Engineer: A tryptophan sits in a loop of our target, with basic residues elsewhere around the site. The protein is 2-oxoglutarate dehydrogenase E1 from Bacillales, possibly just one domain of it, and the design is a 94-residue minibinder.

Target: MKVLTMKQPWASLFALREAEYETRTWKTAYRGALAIHTSQKIDVKACRRKNVSELLGRHGYSEENLPAGQIIAVCTLVDCFKVIDHSESGAVLENGVIISGQELYLGDYRIGCYAWQVSGMEILKEPIPAKGRLGLWEYPL

Starting binder: SDEERIELLADVLNAAIEEGDPELKAIFEKYGKADVFEAGNGEIVARHLLEILKKDPSVFVLLERLMEQNEGLDEDEYYDYYDKLEEMEEEIQQ

How do they meet?

Analyst: Every structure and outcome here is computed, with nothing measured at the bench. The binder's fifth helix lies against the target's Arg24, Thr25, Trp26 and Arg110. Its sixth runs past the target's Lys7, Ser39, Lys41, Gly132 and Leu134.

Engineer: What happens with binder Met67 to Ala? The methionine, in helix 5, has no lasting contact with the target.

Analyst: That variant is predicted to bind more tightly and becomes the running best. Alanine makes no contact either, so the effect is presumably indirect. Among other shifts, binder Asp83 trades its salt bridge with target Lys7 for one with Lys41.

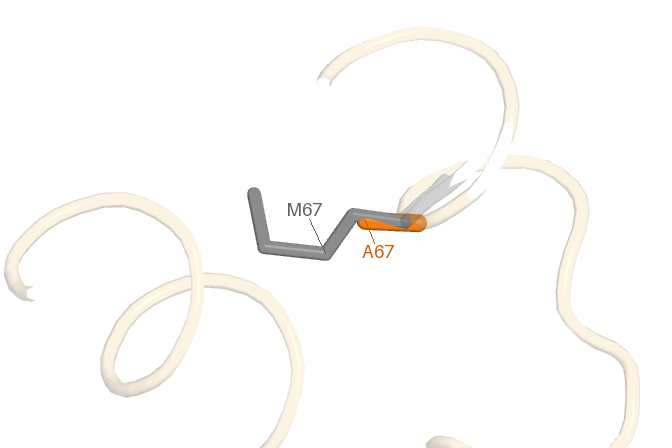
Met67 to Ala, with the old side chain gray and the new one orange; target residues, blue in the close-ups, are too distant to appear here. Each close-up shows one of several predicted models, with close polar atoms joined by dashes; only those that persist from model to model count as bonds in the text.

Engineer: Binder Glu75, in helix 6, hydrogen-bonds to target Ser39 and the backbone of Gly132. What about Glu75 to Ser?

Analyst: The change is computed to be unfavorable. Serine keeps the Gly132 bond and touches target Thr5 and Arg133, but the Ser39 bond disappears, as does the bridge from binder Asp83 to Lys41. New contacts from neighboring binder residues apparently don't compensate.

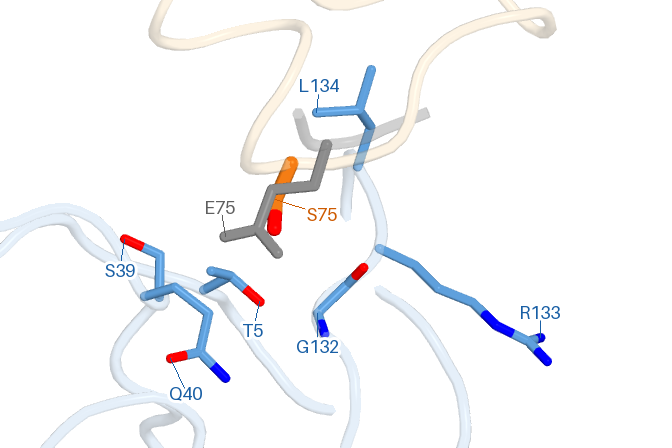
Glu75 to Ser, with target Thr5, Ser39, Gly132 and Arg133.

Engineer: And Arg65 to Lys? This helix 5 arginine rests against target Thr25 and Trp26, and its backbone hydrogen-bonds to Thr25.

Analyst: Lysine is expected to reduce affinity. It keeps the same contacts, so they don't explain the loss. Arginine's flat guanidinium group may simply suit the tryptophan ring better.

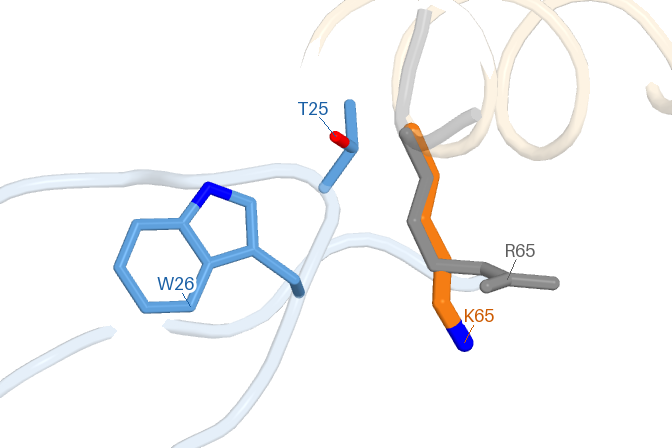
Arg65 to Lys beside target Thr25 and Trp26.

Engineer: Take Glu75 to Tyr, replacing the glutamate that bonds to target Ser39 and Gly132.

Analyst: This variant is predicted to bind far more weakly, and its placement on the target is uncertain. The ring may be too bulky for that spot.

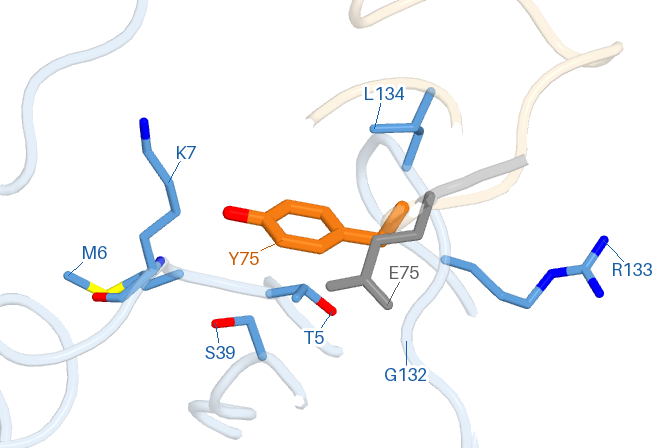
Glu75 to Tyr among target Thr5, Lys7, Ser39, Gly132 and Leu134.

Engineer: Binder Glu64, in helix 5, touches target Thr25 and forms a salt bridge with Arg110, though it sits near the like-charged Asp108. How does Glu64 to Tyr fare?

Analyst: It is computed to be unfavorable. Tyrosine leans on Arg110 but loses the salt bridge and the Thr25 contact, which together seem worth more than relief from Asp108.

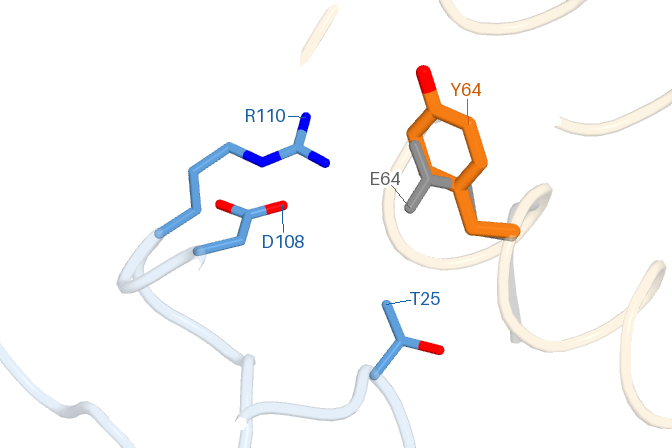
Glu64 to Tyr near target Thr25, Asp108 and Arg110.

Engineer: What about Glu64 to Asp, shortening the side chain that reaches target Thr25 and Arg110?

Analyst: Weaker binding is predicted. Aspartate keeps the Arg110 bridge and remains close to Asp108, but no longer touches Thr25. That suggests length matters along with charge.

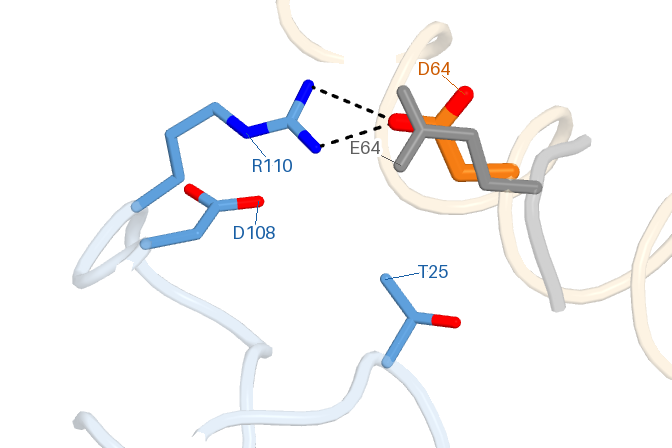
Glu64 to Asp with target Thr25, Asp108 and Arg110.

Engineer: Binder Glu68, also in helix 5, pairs with target Arg24 and both touches and hydrogen-bonds to Trp26. What does Glu68 to Ile do?

Analyst: It is expected to reduce affinity sharply, and no reliable bound arrangement emerges. Isoleucine has no polar group to offer either residue, which probably accounts for the loss.

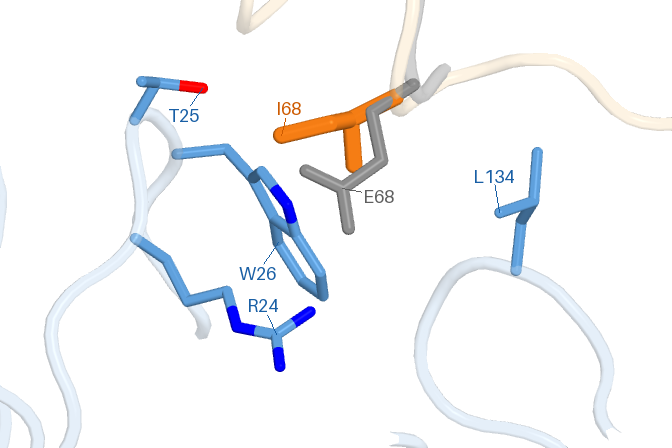
Glu68 to Ile, laid onto the earlier design's pose, by target Arg24 and Trp26.

Engineer: And Glu64 to Val, at the contact with target Thr25 and Arg110?

Analyst: That is computed to be strongly unfavorable, leaving the docking in doubt. Valine is short and uncharged, so it plausibly gives up both interactions, and its branching near the backbone is poorly suited to a helix.

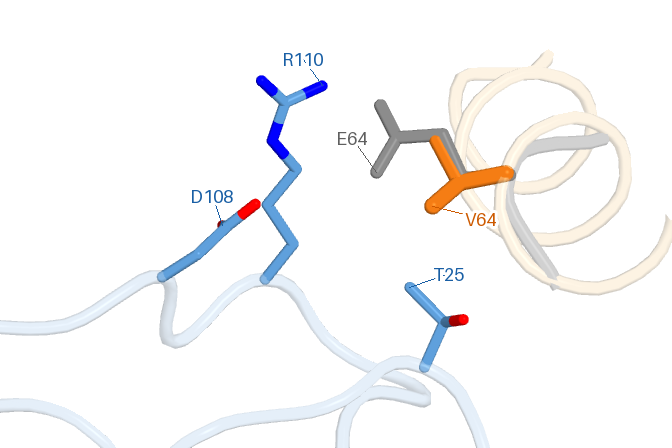
Glu64 to Val near target Thr25, Asp108 and Arg110.

Engineer: The binder's own Lys25, in helix 2, makes no persistent contact with the target. What about Lys25 to Val?

Analyst: The variant is predicted to bind much more weakly, with no dependable model of the complex. Contacts can't explain this, though valine might disturb the binder's fold.

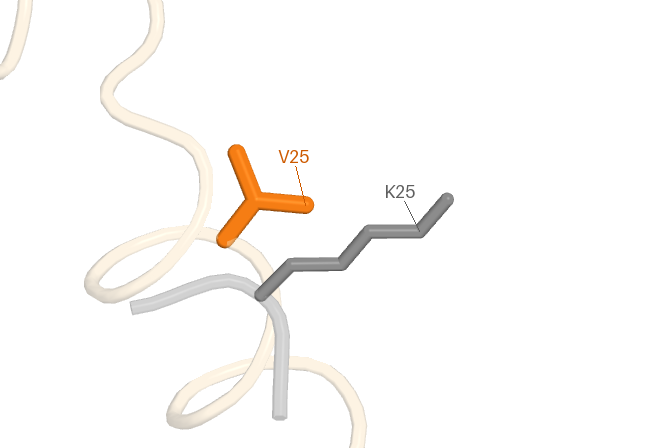
Binder Lys25 to Val, with no target residue close enough to draw.

Engineer: Binder Tyr82, in helix 6, only grazes target Lys7. How about Tyr82 to Glu?

Analyst: This is expected to enhance affinity greatly, and it joins Ala67 in the running best. Glutamate forms a salt bridge with Lys7, while binder Val61 gains contact with target Gly112. The likely benefit is a charged partner for a lysine that had lost its pairing with binder Asp83.

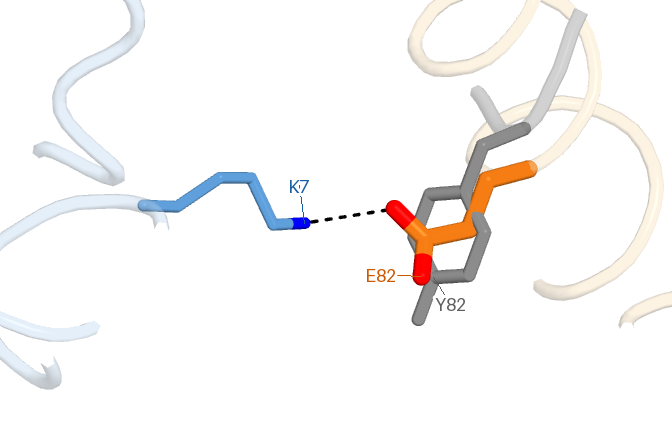
Tyr82 to Glu beside target Lys7.

Engineer: In this running best, binder Glu75 lies against target Gly132 and Leu134 without its earlier hydrogen bonds. What does Glu75 to Leu give?

Analyst: Much weaker binding is predicted, and the binder finds no convincing position. Leucine would seem a natural neighbor for Leu134, so its shape may be the problem.

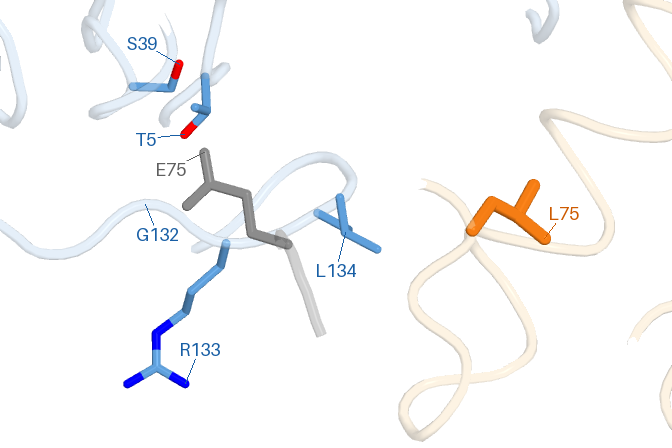
Glu75 to Leu, laid onto the earlier design's pose, near target Thr5, Gly132 and Leu134.

Engineer: And Glu75 to Val, at that same contact with target Gly132 and Leu134?

Analyst: It is computed to be roughly neutral, so the running best stands. Valine keeps both contacts and adds target Arg133. The acid seems dispensable in this setting.

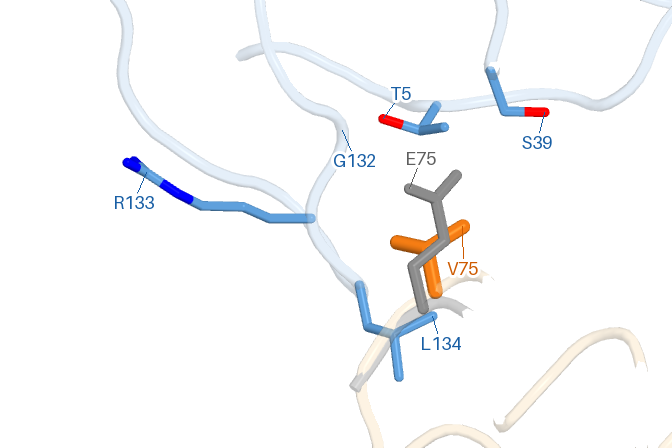
Glu75 to Val with target Gly132, Arg133 and Leu134.

Engineer: What about Glu75 to Ile, again starting from the glutamate against target Gly132 and Leu134?

Analyst: The variant is predicted to bind more tightly and becomes the running best. Isoleucine touches target Thr5 as well as Gly132, Arg133 and Leu134, and binder Tyr79 gains a hydrogen bond to Ser39. Like valine, isoleucine branches close to the backbone, but it reaches farther. That shape probably fills the space where serine offers too little and leucine or tyrosine fits badly.

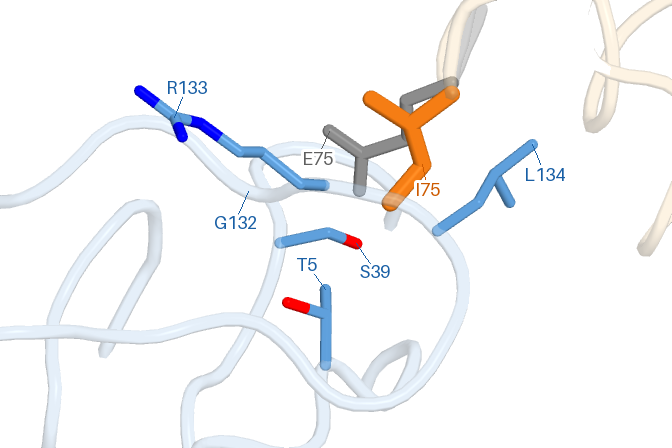
Glu75 to Ile among target Thr5, Gly132, Arg133 and Leu134.

Engineer: Besides that bond to target Ser39, Tyr79 in helix 6 lies against Lys7, Ser39 and Lys41. How does Tyr79 to Glu do?

Analyst: It is expected to reduce affinity. Glutamate still hydrogen-bonds to Ser39 and touches both lysines, but forms no salt bridge with either and loses the close packing against Ser39. The ring's broad surface seems more useful here than a charge.

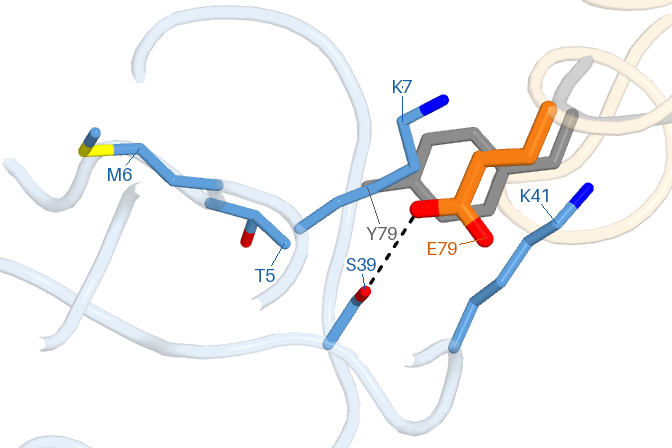
Tyr79 to Glu with target Lys7, Ser39 and Lys41.

Engineer: And Tyr79 to Leu, replacing the ring that spans target Lys7, Ser39 and Lys41?

Analyst: The change is computed to be highly unfavorable, with no trustworthy binding geometry. Leucine lacks both the ring and a polar tip for Ser39, which may be why it fares worse than glutamate.

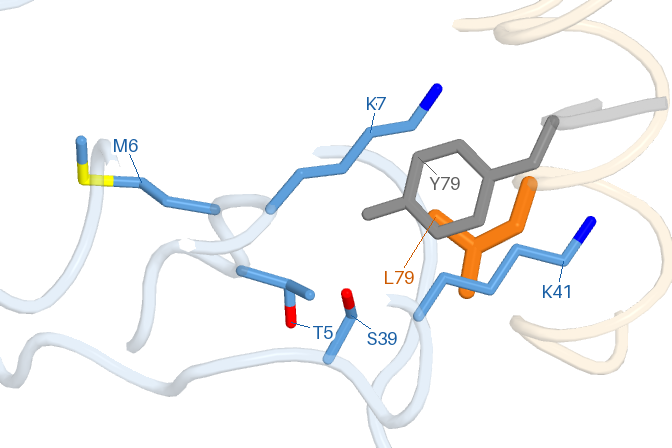
Tyr79 to Leu near target Lys7, Ser39 and Lys41.

Engineer: Binder Gly72 sits in a loop, with no regular target contact. What about Gly72 to Glu?

Analyst: Predicted affinity is essentially unchanged, and the glycine stays. Glutamate finds no partner on the target either, which fits the lack of effect.

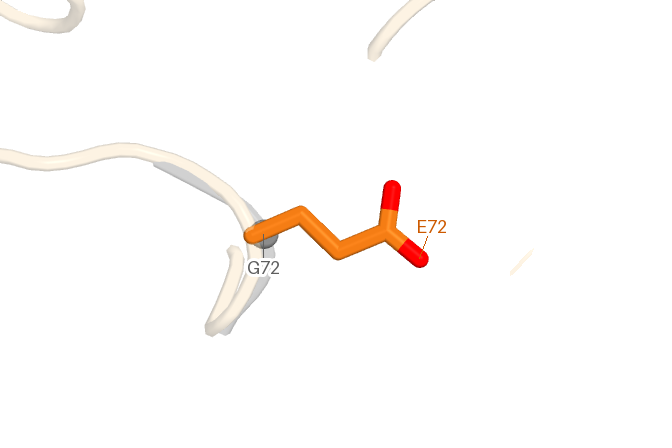
Gly72 to Glu, with no target residue near enough to show.

Engineer: Binder Glu68 still holds target Arg24 and Trp26. What happens with Glu68 to Met?

Analyst: That variant is predicted to bind far more weakly, and its pose is unresolved. Methionine has the length, but like isoleucine it probably can't replace the polar interactions.

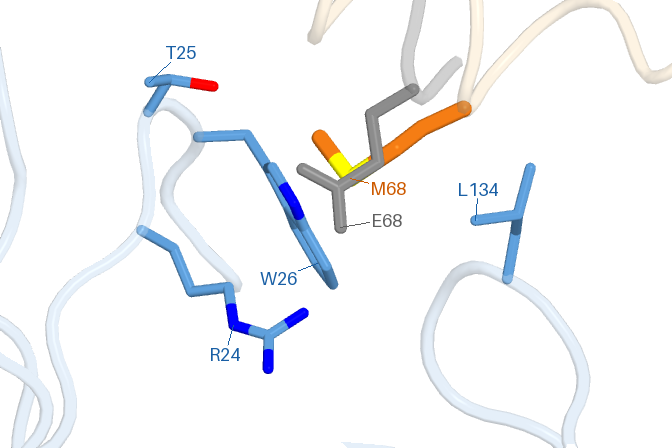
Glu68 to Met, laid onto the earlier design's pose, beside target Arg24 and Trp26.

Engineer: And Arg65 to Val, where the arginine lies along target Thr25 and Trp26?

Analyst: Valine is expected to reduce affinity severely, with no clear docking. It is presumably too short to cover the tryptophan, whereas lysine kept that contact at a smaller cost.

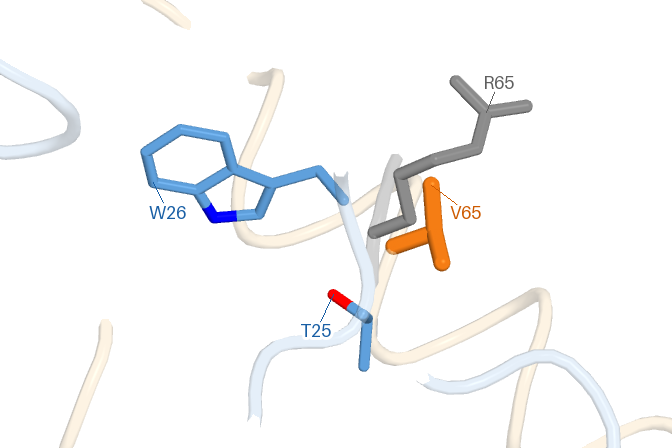
Arg65 to Val by target Thr25 and Trp26.

Engineer: What about Glu68 to Tyr, replacing the salt bridge to target Arg24 and the hydrogen bond to Trp26?

Analyst: It is predicted to bind about as tightly, so the glutamate stays. Tyrosine hydrogen-bonds to Arg24 and the backbone of target Gly135, and touches Trp26, Leu134 and Gly135. Charge therefore seems optional if the side chain can still bond to Arg24.

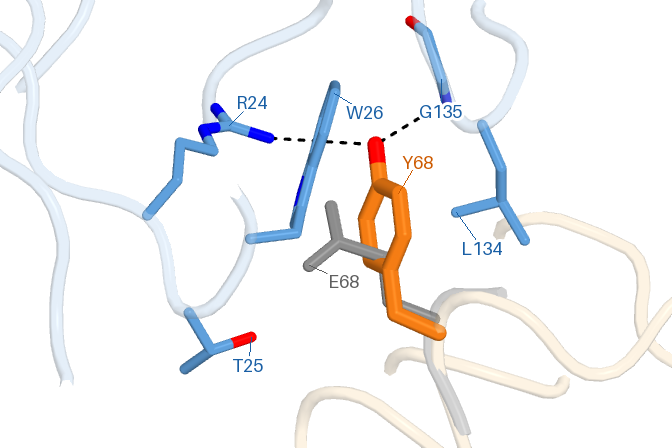
Glu68 to Tyr with target Arg24, Trp26, Leu134 and Gly135.

Engineer: Which design comes out best overall?

Analyst: The one carrying Met67 to Ala, Tyr82 to Glu and Glu75 to Ile. It is predicted to bind far more tightly than the start, with a confidently modelled interface.

Its sequence: SDEERIELLADVLNAAIEEGDPELKAIFEKYGKADVFEAGNGEIVARHLLEILKKDPSVFVLLERLAEQNEGLDIDEYYDYEDKLEEMEEEIQQ

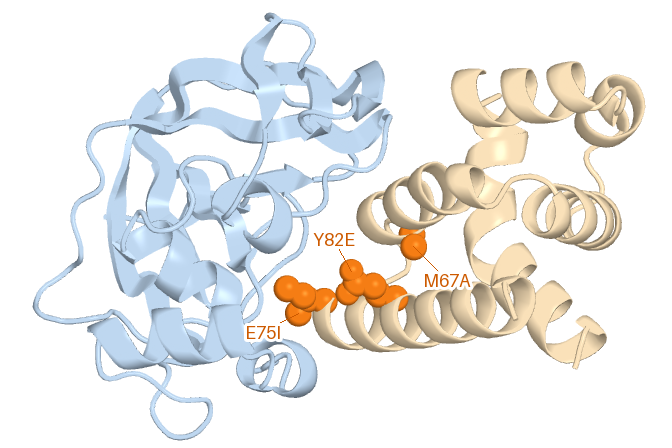
The whole final complex, with the target pale blue, the binder pale orange and the changed side chains as orange spheres.

Engineer: So what does this target want from a binder?

Analyst: On helix 5, the predictions favor glutamate at 64 to reach target Thr25 and Arg110, arginine at 65 along Trp26, and glutamate or tyrosine at 68 to bond with Arg24. Alanine is preferred to methionine at 67, which makes no contact itself.

On helix 6, they favor isoleucine at 75 between target Thr5 and Leu134, tyrosine at 79 across Lys7, Ser39 and Lys41, and glutamate at 82 facing Lys7. Binder Val61, Tyr78 and Asp83 also contribute contacts, with target Arg110, Leu134 and Lys41 respectively, though no variant probes them.

The predictions argue against valine at binder positions 25, 64 and 65, nonpolar side chains at 68 and 79, and serine, leucine or tyrosine at 75. They favor an acid where it can pair with a basic target residue, and nonpolar bulk only where its shape fits.